# An antibody Fv against an XRE-family transcriptional regulator

The starting design was an antibody Fv modelled with its long CDR-H3 lying across helices and strands of the target, a Hyphomicrobiales transcriptional regulator with an XRE-family helix-turn-helix domain.

Starting design: VH: QVQLVQSGAEVKKPGSSVKVSCKASGGTFRYYIISWVRQAPGQGLEWMGWIVAYNGITNYAQKFQGRVIITADESSNTAYMELNSLKSEDTAVYYCAKRSYEYIGGVINLRGYPLGIWGQGTMVTVSS VL: DIVLTQTPLSLPVSLGDQASISCRSSQSLLDSNGNSYLHWYLQKPGQSPKLLIYKASNRFSGVPDRFSGSGSGTDFTLKISRVEAEDLGVYFCSQSYNFKDLTFGAGTKLELK

Target: MLQANQIRAARALLNWSQSELVEKTGLSLTTVRRMEDEKIGPERSSAGNVATVTKVLEEAGILFLEAGHAIEGGPGVRMVK

The two are predicted to dock like this:
């Protein structure tokens, strides 16, 4: 399922601050920070809030891959042929 | 290495449909984003739509909305483009192309990705 | 819709010439991460298009260094420092900023005088 590090990665790809994610989702900064916190994560948020964050990021062009799958090339931003 | 091999040329009558296949090899098909682009004789390139292979999410160019159906079959590593209600102006070479993309740990930004690998093209001729 | 305007539409050259092709976008292709989502393709006679330059200035794998791209936002240029016979064909710019409606320029035919 959606994980905290994926939300942070999506913002990095979009070059969005947490404040921009707050603006786009209408959620509180506290809610966004909790979803992105490794110890808390989106699992502790309401399904509605998680769906809102997911939808906003997907509408901005983000595609979330299944957990644990990595395309060869190591960590960070890479051009996949 | 990634390769895309398309089905053979087709001759169709107006009002019929065509379904072009695009078989992928050399990578992990389920994470492919396949675009379809056509080129009428002597003309430029026209994007038709794309599909994300593993979840079937599509986007279609407005011009083709309602006439094009793009699908993907993970079991055969094949994407398909079906164009309905064919007219003579649909005579073109139809290409599939895989988007090359950048990612951070399980996340892709769809906005920035060019068409890095192209199939050989499929000529579709629509004539009476 | 994002419209891409290429100039010139035809570019006659002699081998060894420098060539320059322009692409202008009806709206900015620049995002907040500093990338301009404008790409260049070459279609040689009888072949499928091949990617040359992505995100305005990055050469794709295997593309010779005589090809360079520049520009940001709305105005972009592809340059070939010394045209070779294998460079002849039609050059297209394309944008992916609108990921739901990709578009192409009309093309520039690079041909011998």
């Amino acid at each position: 399922m959606l994980q905290a590090n994926q939300i942070r990665a999506a913002r990095a790809l979009l070059n969005w601050s947490q404040s921009e994610l707050v603006e786009k989702t209408g959620l509180s900064l506290t809610t966004v920070r909790r979803m992105e916190d490794e110890k808390i994560g989106p699992e502790r948020s309401s399904a509605g809030n998680v769906a809102t964050v997911t939808k906003v990021l997907e509408e901005a062009g983000i595609l979330f891959l299944e957990a644990g799958h990595a395309i060869e090339g190591g960590p960070g931003v890479r051009m996949v042929k | 290495q990634v390769q895309l091999v398309q089905s053979g040329a087709e001759v169709k009558k107006p009002g019929s449909s065509v379904k072009v296949s695009c078989k992928a090899s050399g990578g992990t098909f389920r994470y492919y984003i396949i675009s379809w682009v056509r080129q009428a004789p002597g003309q430029g390139l026209e994007w038709m739509g794309w599909i994300v292979a593993y979840n079937g999410i599509t986007n279609y160019a407005q011009k083709f909305q309602g006439r094009v159906i793009i699908t993907a079959d993970e079991s055969s590593n094949t994407a398909y483009m079906e164009l309905n209600s064919l007219k003579s102006e649909d005579t073109a070479v139809y290409y599939c192309a895989k988007r090359s993309y950048e990612y951070i740990g399980g996340v892709i930004n769809l906005r920035g990705y060019p068409l890095g690998i192209w199939g050989q093209g499929t000529m579709v001729t629509v004539s009476s | 819709d994002i419209v891409l305007t290429q100039t010139p539409l035809s570019l006659p050259v002699s081998l060894g010439d420098q060539a320059s092709i322009s692409c202008r976008s009806s709206q900015s292709l620049l995002d907040s991460n500093g990338n301009s989502y404008l790409h260049w393709y070459l279609q040689k006679p009888g072949q499928s298009p091949k990617l040359l330059i992505y995100k305005a200035s990055n050469r794709f794998s295997g593309v010779p260094d005589r090809f360079s791209g520049s520009g940001s936002g709305t105005d972009f240029t592809l340059k070939i420092s010394r045209v070779e016979a294998e460079d002849l064909g039609v050059y297209f710019c394309s944008q992916s900023y609108n990921f739901k409606d990709l578009t192409f320029g009309a093309g520039t035919k690079l041909e011998l005088k």

CDR-H3 paired its backbone with target Gly61, Leu63, Leu65, Arg78 and Val80, while light-chain loops flanked it near target Leu13 and Glu59. Numbering is sequential along each chain. All structures and outcomes were computed, and none was measured in a laboratory. Each mutant was compared with its parent, the best design at that point.

## Mutant 1

Heavy-chain p.Ile33Val changed a residue without stable target contacts, and p.Ile108Ala shortened one resting on target Leu63 and Leu65. Together they weakened predicted binding. Ala108 kept its backbone hydrogen bond but no longer reached target Leu65, so lost hydrophobic contact was a plausible cause.

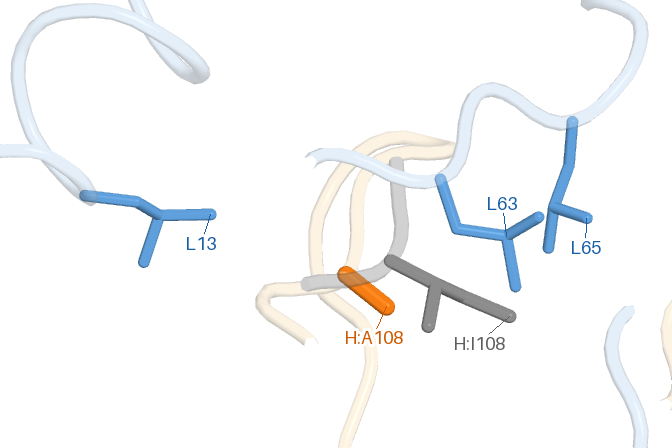
Heavy-chain p.Ile108Ala is shown with the old side chain gray, the new one orange, and target Leu13, Leu63 and Leu65 blue. In every panel, a dashed line is a polar contact in that particular model; the text follows the consensus of the predictions, so the two can differ.

## Mutant 2

Heavy-chain p.Gly106Leu replaced a glycine backbone-paired with target Leu65, and light-chain p.Phe99Asn removed a ring lying over target Glu59, Ala60 and Gly61. What they produced was far weaker predicted binding. The Fv could not be placed reliably, leaving no contacts to explain why.

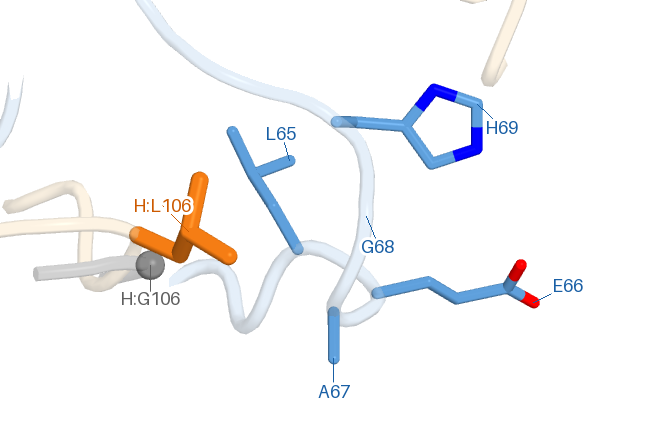
Heavy-chain p.Gly106Leu is shown with target Leu65, Glu66 and His69.

## Mutant 3

Heavy-chain p.Val107Pro altered a valine nestled among target Gln6, Ala9, Ala10, Leu13, Ile62 and Phe64. Predicted binding went down sharply. Proline missed target Ile62, the Fv shifted, and heavy-chain Tyr54 lost its hydrogen bond to target Phe64. Proline's constrained backbone probably distorted the loop.

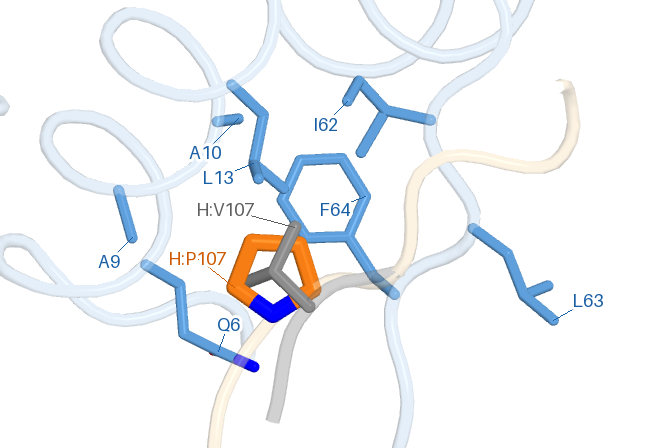
Heavy-chain p.Val107Pro is shown with target Leu13, Ile62 and Phe64.

## Mutant 4

Heavy-chain p.Ile104Met replaced a residue touching target Ala9, Leu13 and Val77. Predicted affinity increased relative to the parent, and the mutation was kept. Methionine held those contacts and added target Ala12 and Gly76, probably because its longer, flexible side chain could spread across this nonpolar patch.

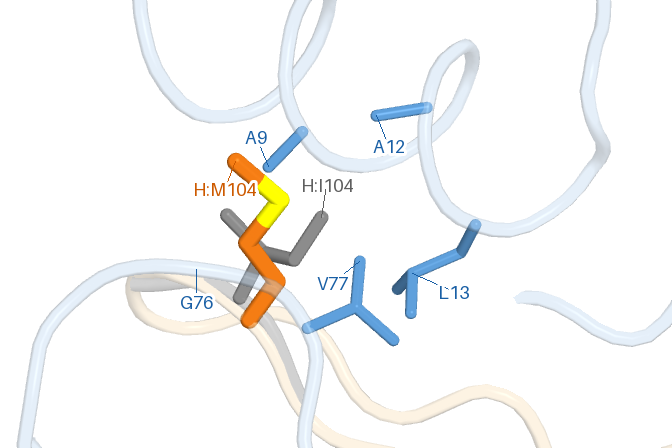
Heavy-chain p.Ile104Met is shown with target Ala9, Ala12, Leu13, Gly76 and Val77.

## Mutant 5

Heavy-chain p.Val52Ser changed a contact with target Leu63, while p.Val107Ile enlarged the valine between the target's first helix and Phe64. The pair greatly weakened modelled binding. Ser52 only grazed target Leu63. Ile107 kept valine's partners, but neighbouring Gly106 lost a hydrogen bond to target Gln6. Lost hydrophobic cover, crowding or both may have been responsible.

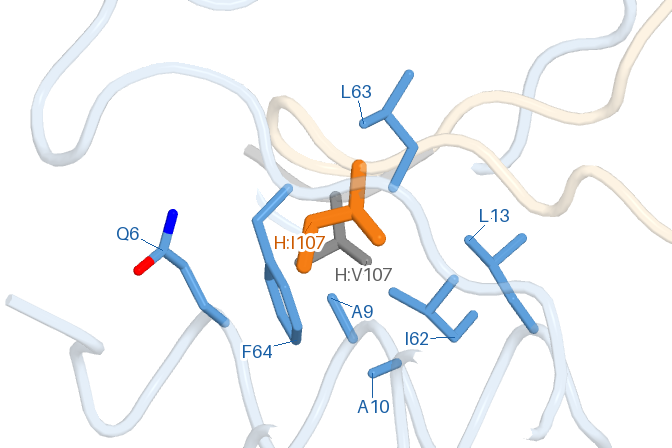
Heavy-chain p.Val107Ile is shown with target Gln6, Leu13 and Phe64.

## Mutant 6

Heavy-chain p.Arg99Leu replaced an arginine with no lasting target contact, and p.Ser100Gly a serine touching target Lys81. The result was tighter predicted binding, and both were carried forward. The new residues only brushed the target's C-terminal end, so their contacts explained little. Removing positive charge near target Lys81 or letting the loop relax may have helped.

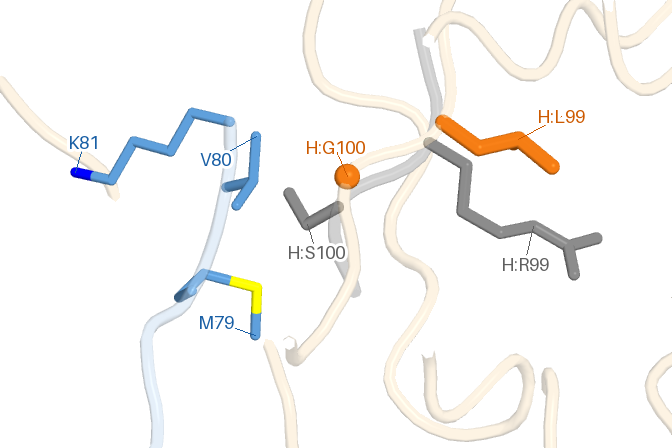
Heavy-chain p.Arg99Leu and p.Ser100Gly are shown with target Met79, Val80 and Lys81.

## Mutant 7

Heavy-chain p.Asn109Leu changed a residue against target Leu13, and light-chain p.Phe99Tyr added a hydroxyl to the ring on target Glu59 and Gly61. Computed binding went down. Leu109 additionally reached target Ile62, but Tyr99 left target Glu59, and heavy-chain hydrogen bonds to target Val80 and Lys81 disappeared. Those losses may have outweighed the gain.

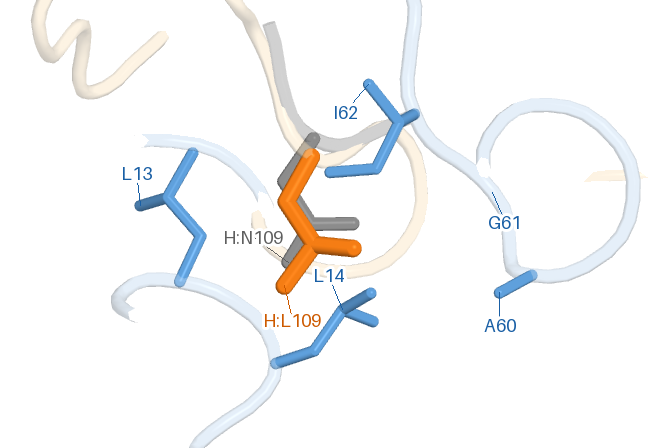
Heavy-chain p.Asn109Leu is shown with target Leu13 and Ile62.

## Mutant 8

Heavy-chain p.Asn109Leu, at the contact with target Leu13, returned with heavy-chain p.Tyr113Ser, at a position without stable target contacts. Expected affinity increased, and this mutant became the parent. Leu109 lay against target Leu13, Ser113 stayed unengaged, and light-chain Ser61 gained a hydrogen bond to target Lys81. Leucine plausibly suited its nonpolar neighbour, but the contrast with mutant 7 suggested that the accompanying mutation mattered.

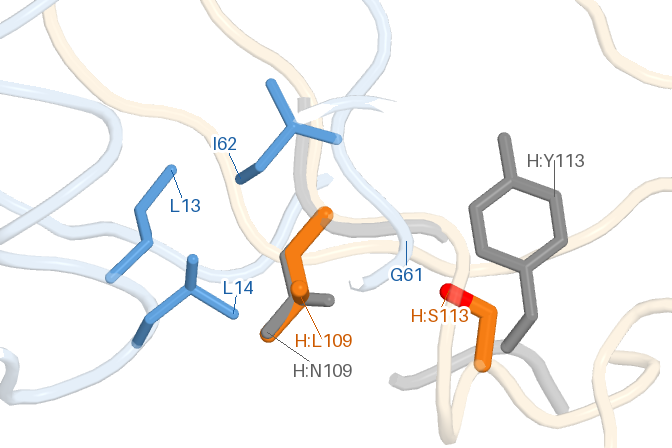
Heavy-chain p.Asn109Leu and p.Tyr113Ser are shown with target Leu13, Leu14 and Ile62.

## Mutant 9

Heavy-chain p.Val52Ile enlarged a residue on target Leu63, and p.Tyr54Phe changed one that hydrogen-bonded to the target Phe64 backbone and touched Leu65 and Glu66. The pair left predicted binding about unchanged and was not kept. Ile52 held its contact. Phe54 lost the bond and lay on target Leu63 and Leu65, perhaps an even trade of polar for hydrophobic contact.

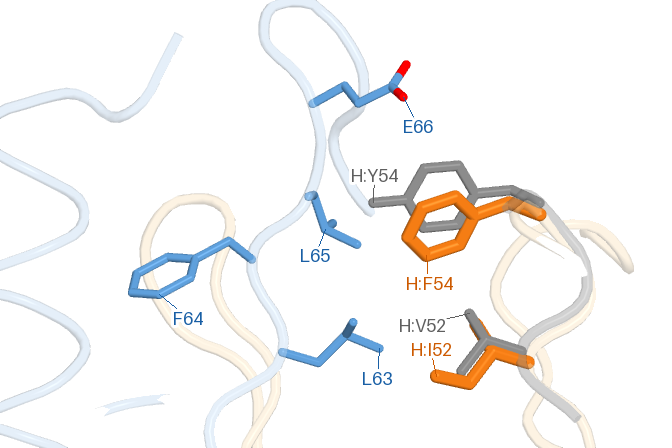
Heavy-chain p.Val52Ile and p.Tyr54Phe are shown with target Leu63 through Glu66.

## Mutant 10

Light-chain p.Ser61Thr altered the serine that touched and hydrogen-bonded to target Lys81. It produced essentially unaltered modelled binding, and the parent stood. Threonine's hydroxyl preserved the bond, and its extra methyl apparently added nothing.

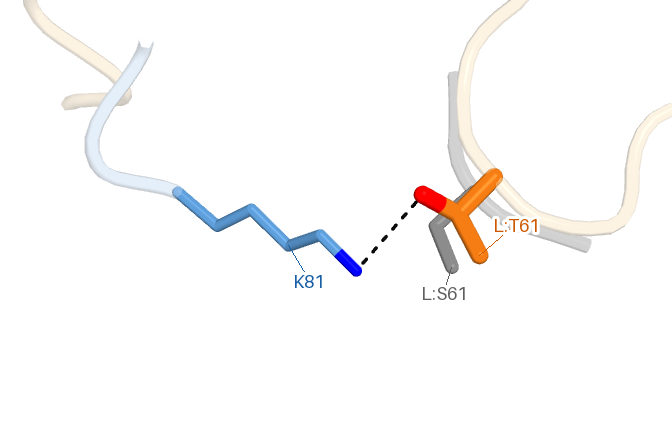
Light-chain p.Ser61Thr is shown with target Lys81.

## Mutant 11

Heavy-chain p.Leu109Ile changed the residue on target Leu13, and p.Arg111Phe one backbone-paired with target Gly61. Predicted binding fell steeply. Ile109 still met target Leu13, but Phe111 lost the pairing and the intervening Leu110 came off target Leu63. Either mutation could have disturbed the loop's alignment along the target strand.

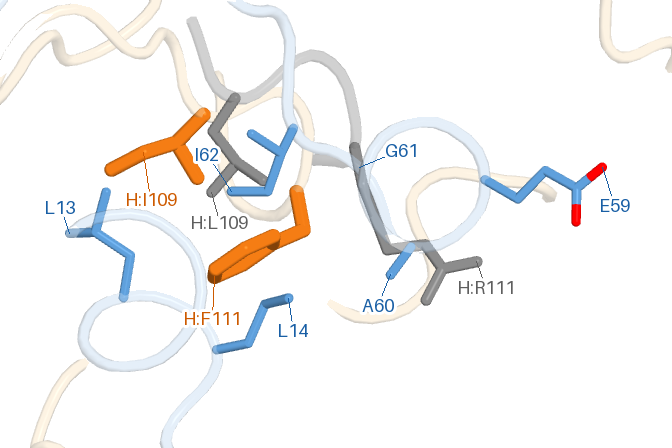
Heavy-chain p.Leu109Ile and p.Arg111Phe are shown with target Leu13, Ala60 and Gly61.

## Mutant 12

Heavy-chain p.Gly105Asp replaced a glycine skimming target Asn5, Gln6 and Ala9, and light-chain p.Asn33Asp an amide bonded to the target Leu13 backbone. Predicted affinity was roughly maintained, and neither was adopted. Both aspartates made only glancing contact. Asp33, lacking a side-chain donor, lost the hydrogen bond, which seemed dispensable here.

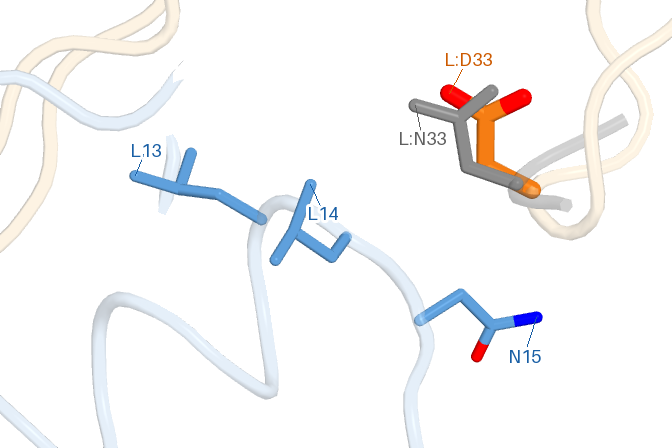
Light-chain p.Asn33Asp is shown with target Leu13, Leu14 and Asn15.

## Mutant 13

Heavy-chain p.Leu110Ile changed a residue backbone-paired with target Gly61 and resting on target Leu63. It left computed binding much the same, so leucine stayed. Isoleucine made both interactions, suggesting that branching mattered little at this position.

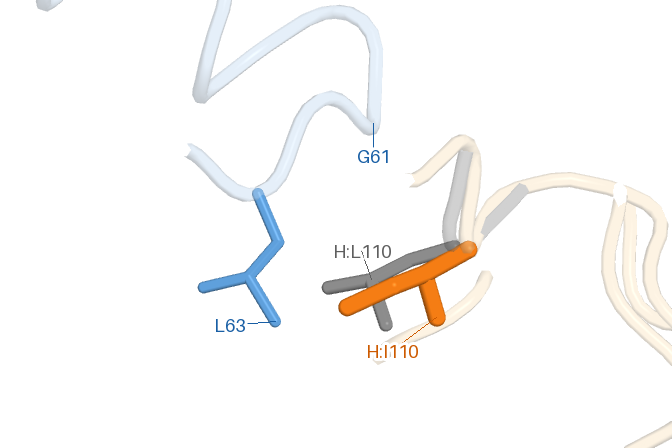
Heavy-chain p.Leu110Ile is shown with target Gly61 and Leu63.

## Mutant 14

Heavy-chain p.Gly100Leu added bulk where glycine scarcely reached target Met79, Val80 and Lys81. The result was similar predicted binding, and glycine was retained. Leucine settled against target Met79 while light-chain Ser61 lost its bond to target Lys81, changes that may have cancelled out.

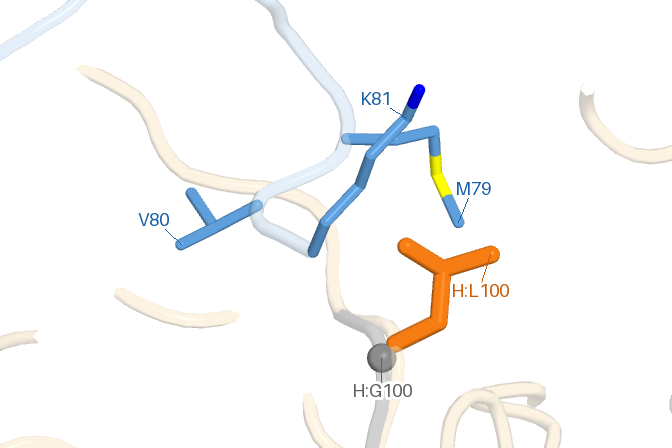
Heavy-chain p.Gly100Leu is shown with target Met79, Val80 and Lys81.

## Mutant 15

Heavy-chain p.Val107Ile enlarged the valine between target helix and strand, and p.Leu109Arg put a charge where leucine touched target Leu13. Modelled binding dropped a long way. Ile107 lost target Ala9, and Arg109 exchanged packing for a hydrogen bond to the target Leu13 backbone. Sharing Ile107 with mutant 5 suggested a poor fit for isoleucine, though it was never tested alone.

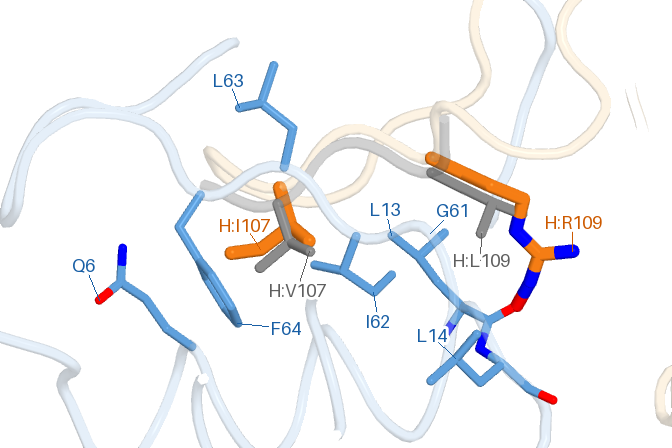
Heavy-chain p.Val107Ile and p.Leu109Arg are shown with target Gln6, Leu13 and Phe64.

## Mutant 16

Heavy-chain p.Gly106Tyr replaced the glycine hydrogen-bonded to target Gln6 and Leu65, and p.Val107His the valine in the adjacent pocket. Predicted affinity decreased greatly against the parent. No dependable arrangement emerged, so it could only be inferred that the rings were too bulky.

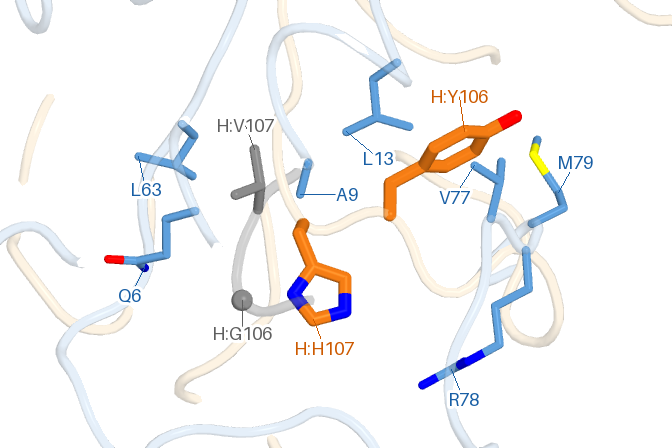
Heavy-chain p.Gly106Tyr and p.Val107His are overlaid on the parent's pose, with target Gln6, Ala9 and Leu13.

## Mutant 17

Heavy-chain p.Met104Gly removed the side chain spanning target Ala9, Ala12, Leu13, Gly76 and Val77, while p.Gly106Thr changed the glycine bonded to target Gln6 and Leu65. They severely weakened predicted binding. Gly104 merely grazed target Arg78, Thr106 held target Leu65 but lost Gln6, and the Fv shifted, breaking bonds to target Val80 and Lys81. Losing a hydrophobic anchor, glycine's flexibility at 106, or both probably unseated the loop.

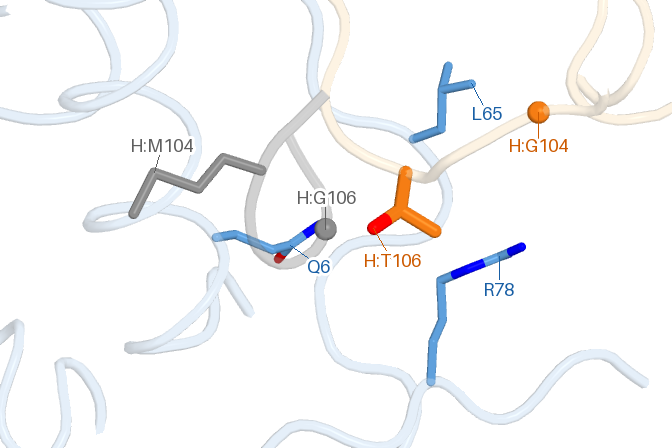
Heavy-chain p.Met104Gly and p.Gly106Thr are shown with target Gln6, Leu65 and Arg78, with the parent overlaid on the new pose.

## Mutant 18

Heavy-chain p.Tyr54Phe alone removed the hydroxyl bonded to target Phe64 from a ring touching target Leu65 and Glu66. Predicted binding stayed about level, and tyrosine was kept. Phenylalanine again lay on target Leu63 and Leu65, suggesting that the ring sufficed.

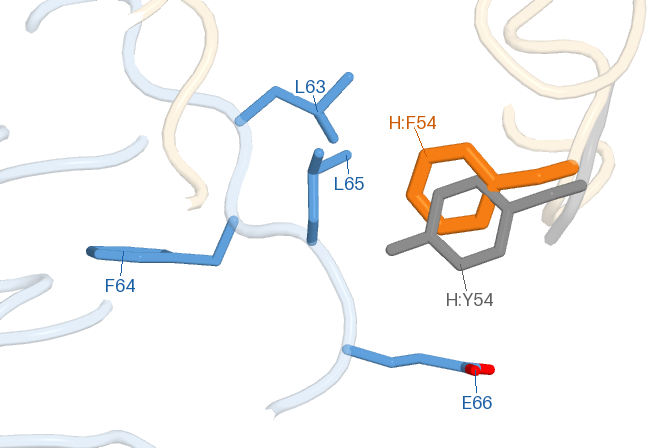
Heavy-chain p.Tyr54Phe is shown with target Leu63 through Glu66.

## The final design

Mutant 8 was the best overall, with a confidently modelled interface and far stronger predicted binding than the start. It carried heavy-chain p.Arg99Leu, p.Ser100Gly, p.Ile104Met, p.Asn109Leu and p.Tyr113Ser.

Final design: VH: QVQLVQSGAEVKKPGSSVKVSCKASGGTFRYYIISWVRQAPGQGLEWMGWIVAYNGITNYAQKFQGRVIITADESSNTAYMELNSLKSEDTAVYYCAKLGYEYMGGVILLRGSPLGIWGQGTMVTVSS VL: DIVLTQTPLSLPVSLGDQASISCRSSQSLLDSNGNSYLHWYLQKPGQSPKLLIYKASNRFSGVPDRFSGSGSGTDFTLKISRVEAEDLGVYFCSQSYNFKDLTFGAGTKLELK

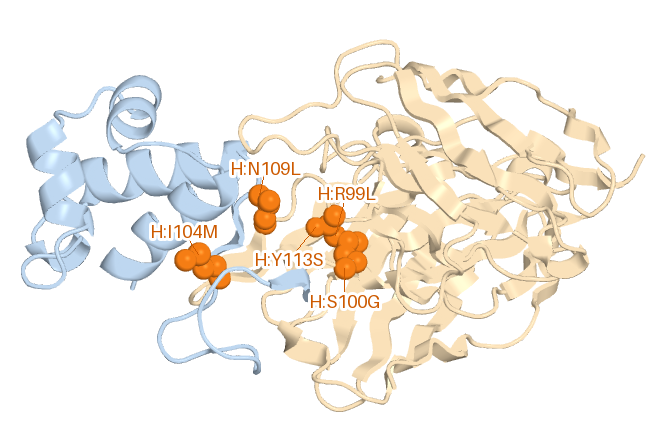
The final complex is shown with the target pale blue, the Fv pale orange, and side chains differing from the start as orange spheres.

## What this target wants

The predictions favored a CDR-H3 that paired its backbone with target Gly61, Leu63, Leu65, Arg78 and Val80 while covering the nearby nonpolar surface. On the heavy chain, that meant a long, flexible methionine at 104, glycine at 106, a compact valine at 107, and larger aliphatic residues at 108 and 109 against target Leu63, Leu65 and Leu13. Support for 106, 108 and 109 came only from double mutants.

There was more latitude at heavy-chain 52 (valine or isoleucine), 54 (tyrosine or phenylalanine), 100 (glycine or leucine) and 110 (leucine or isoleucine), and at light-chain 61 (serine or threonine).

The clearest thing to avoid was replacing heavy-chain Gly106 or Val107, since every mutant that did so was predicted to bind far more weakly. The predictions also disfavored combinations that trimmed heavy-chain 104 or 108, or broke the backbone pairing of heavy-chain Arg111 with target Gly61.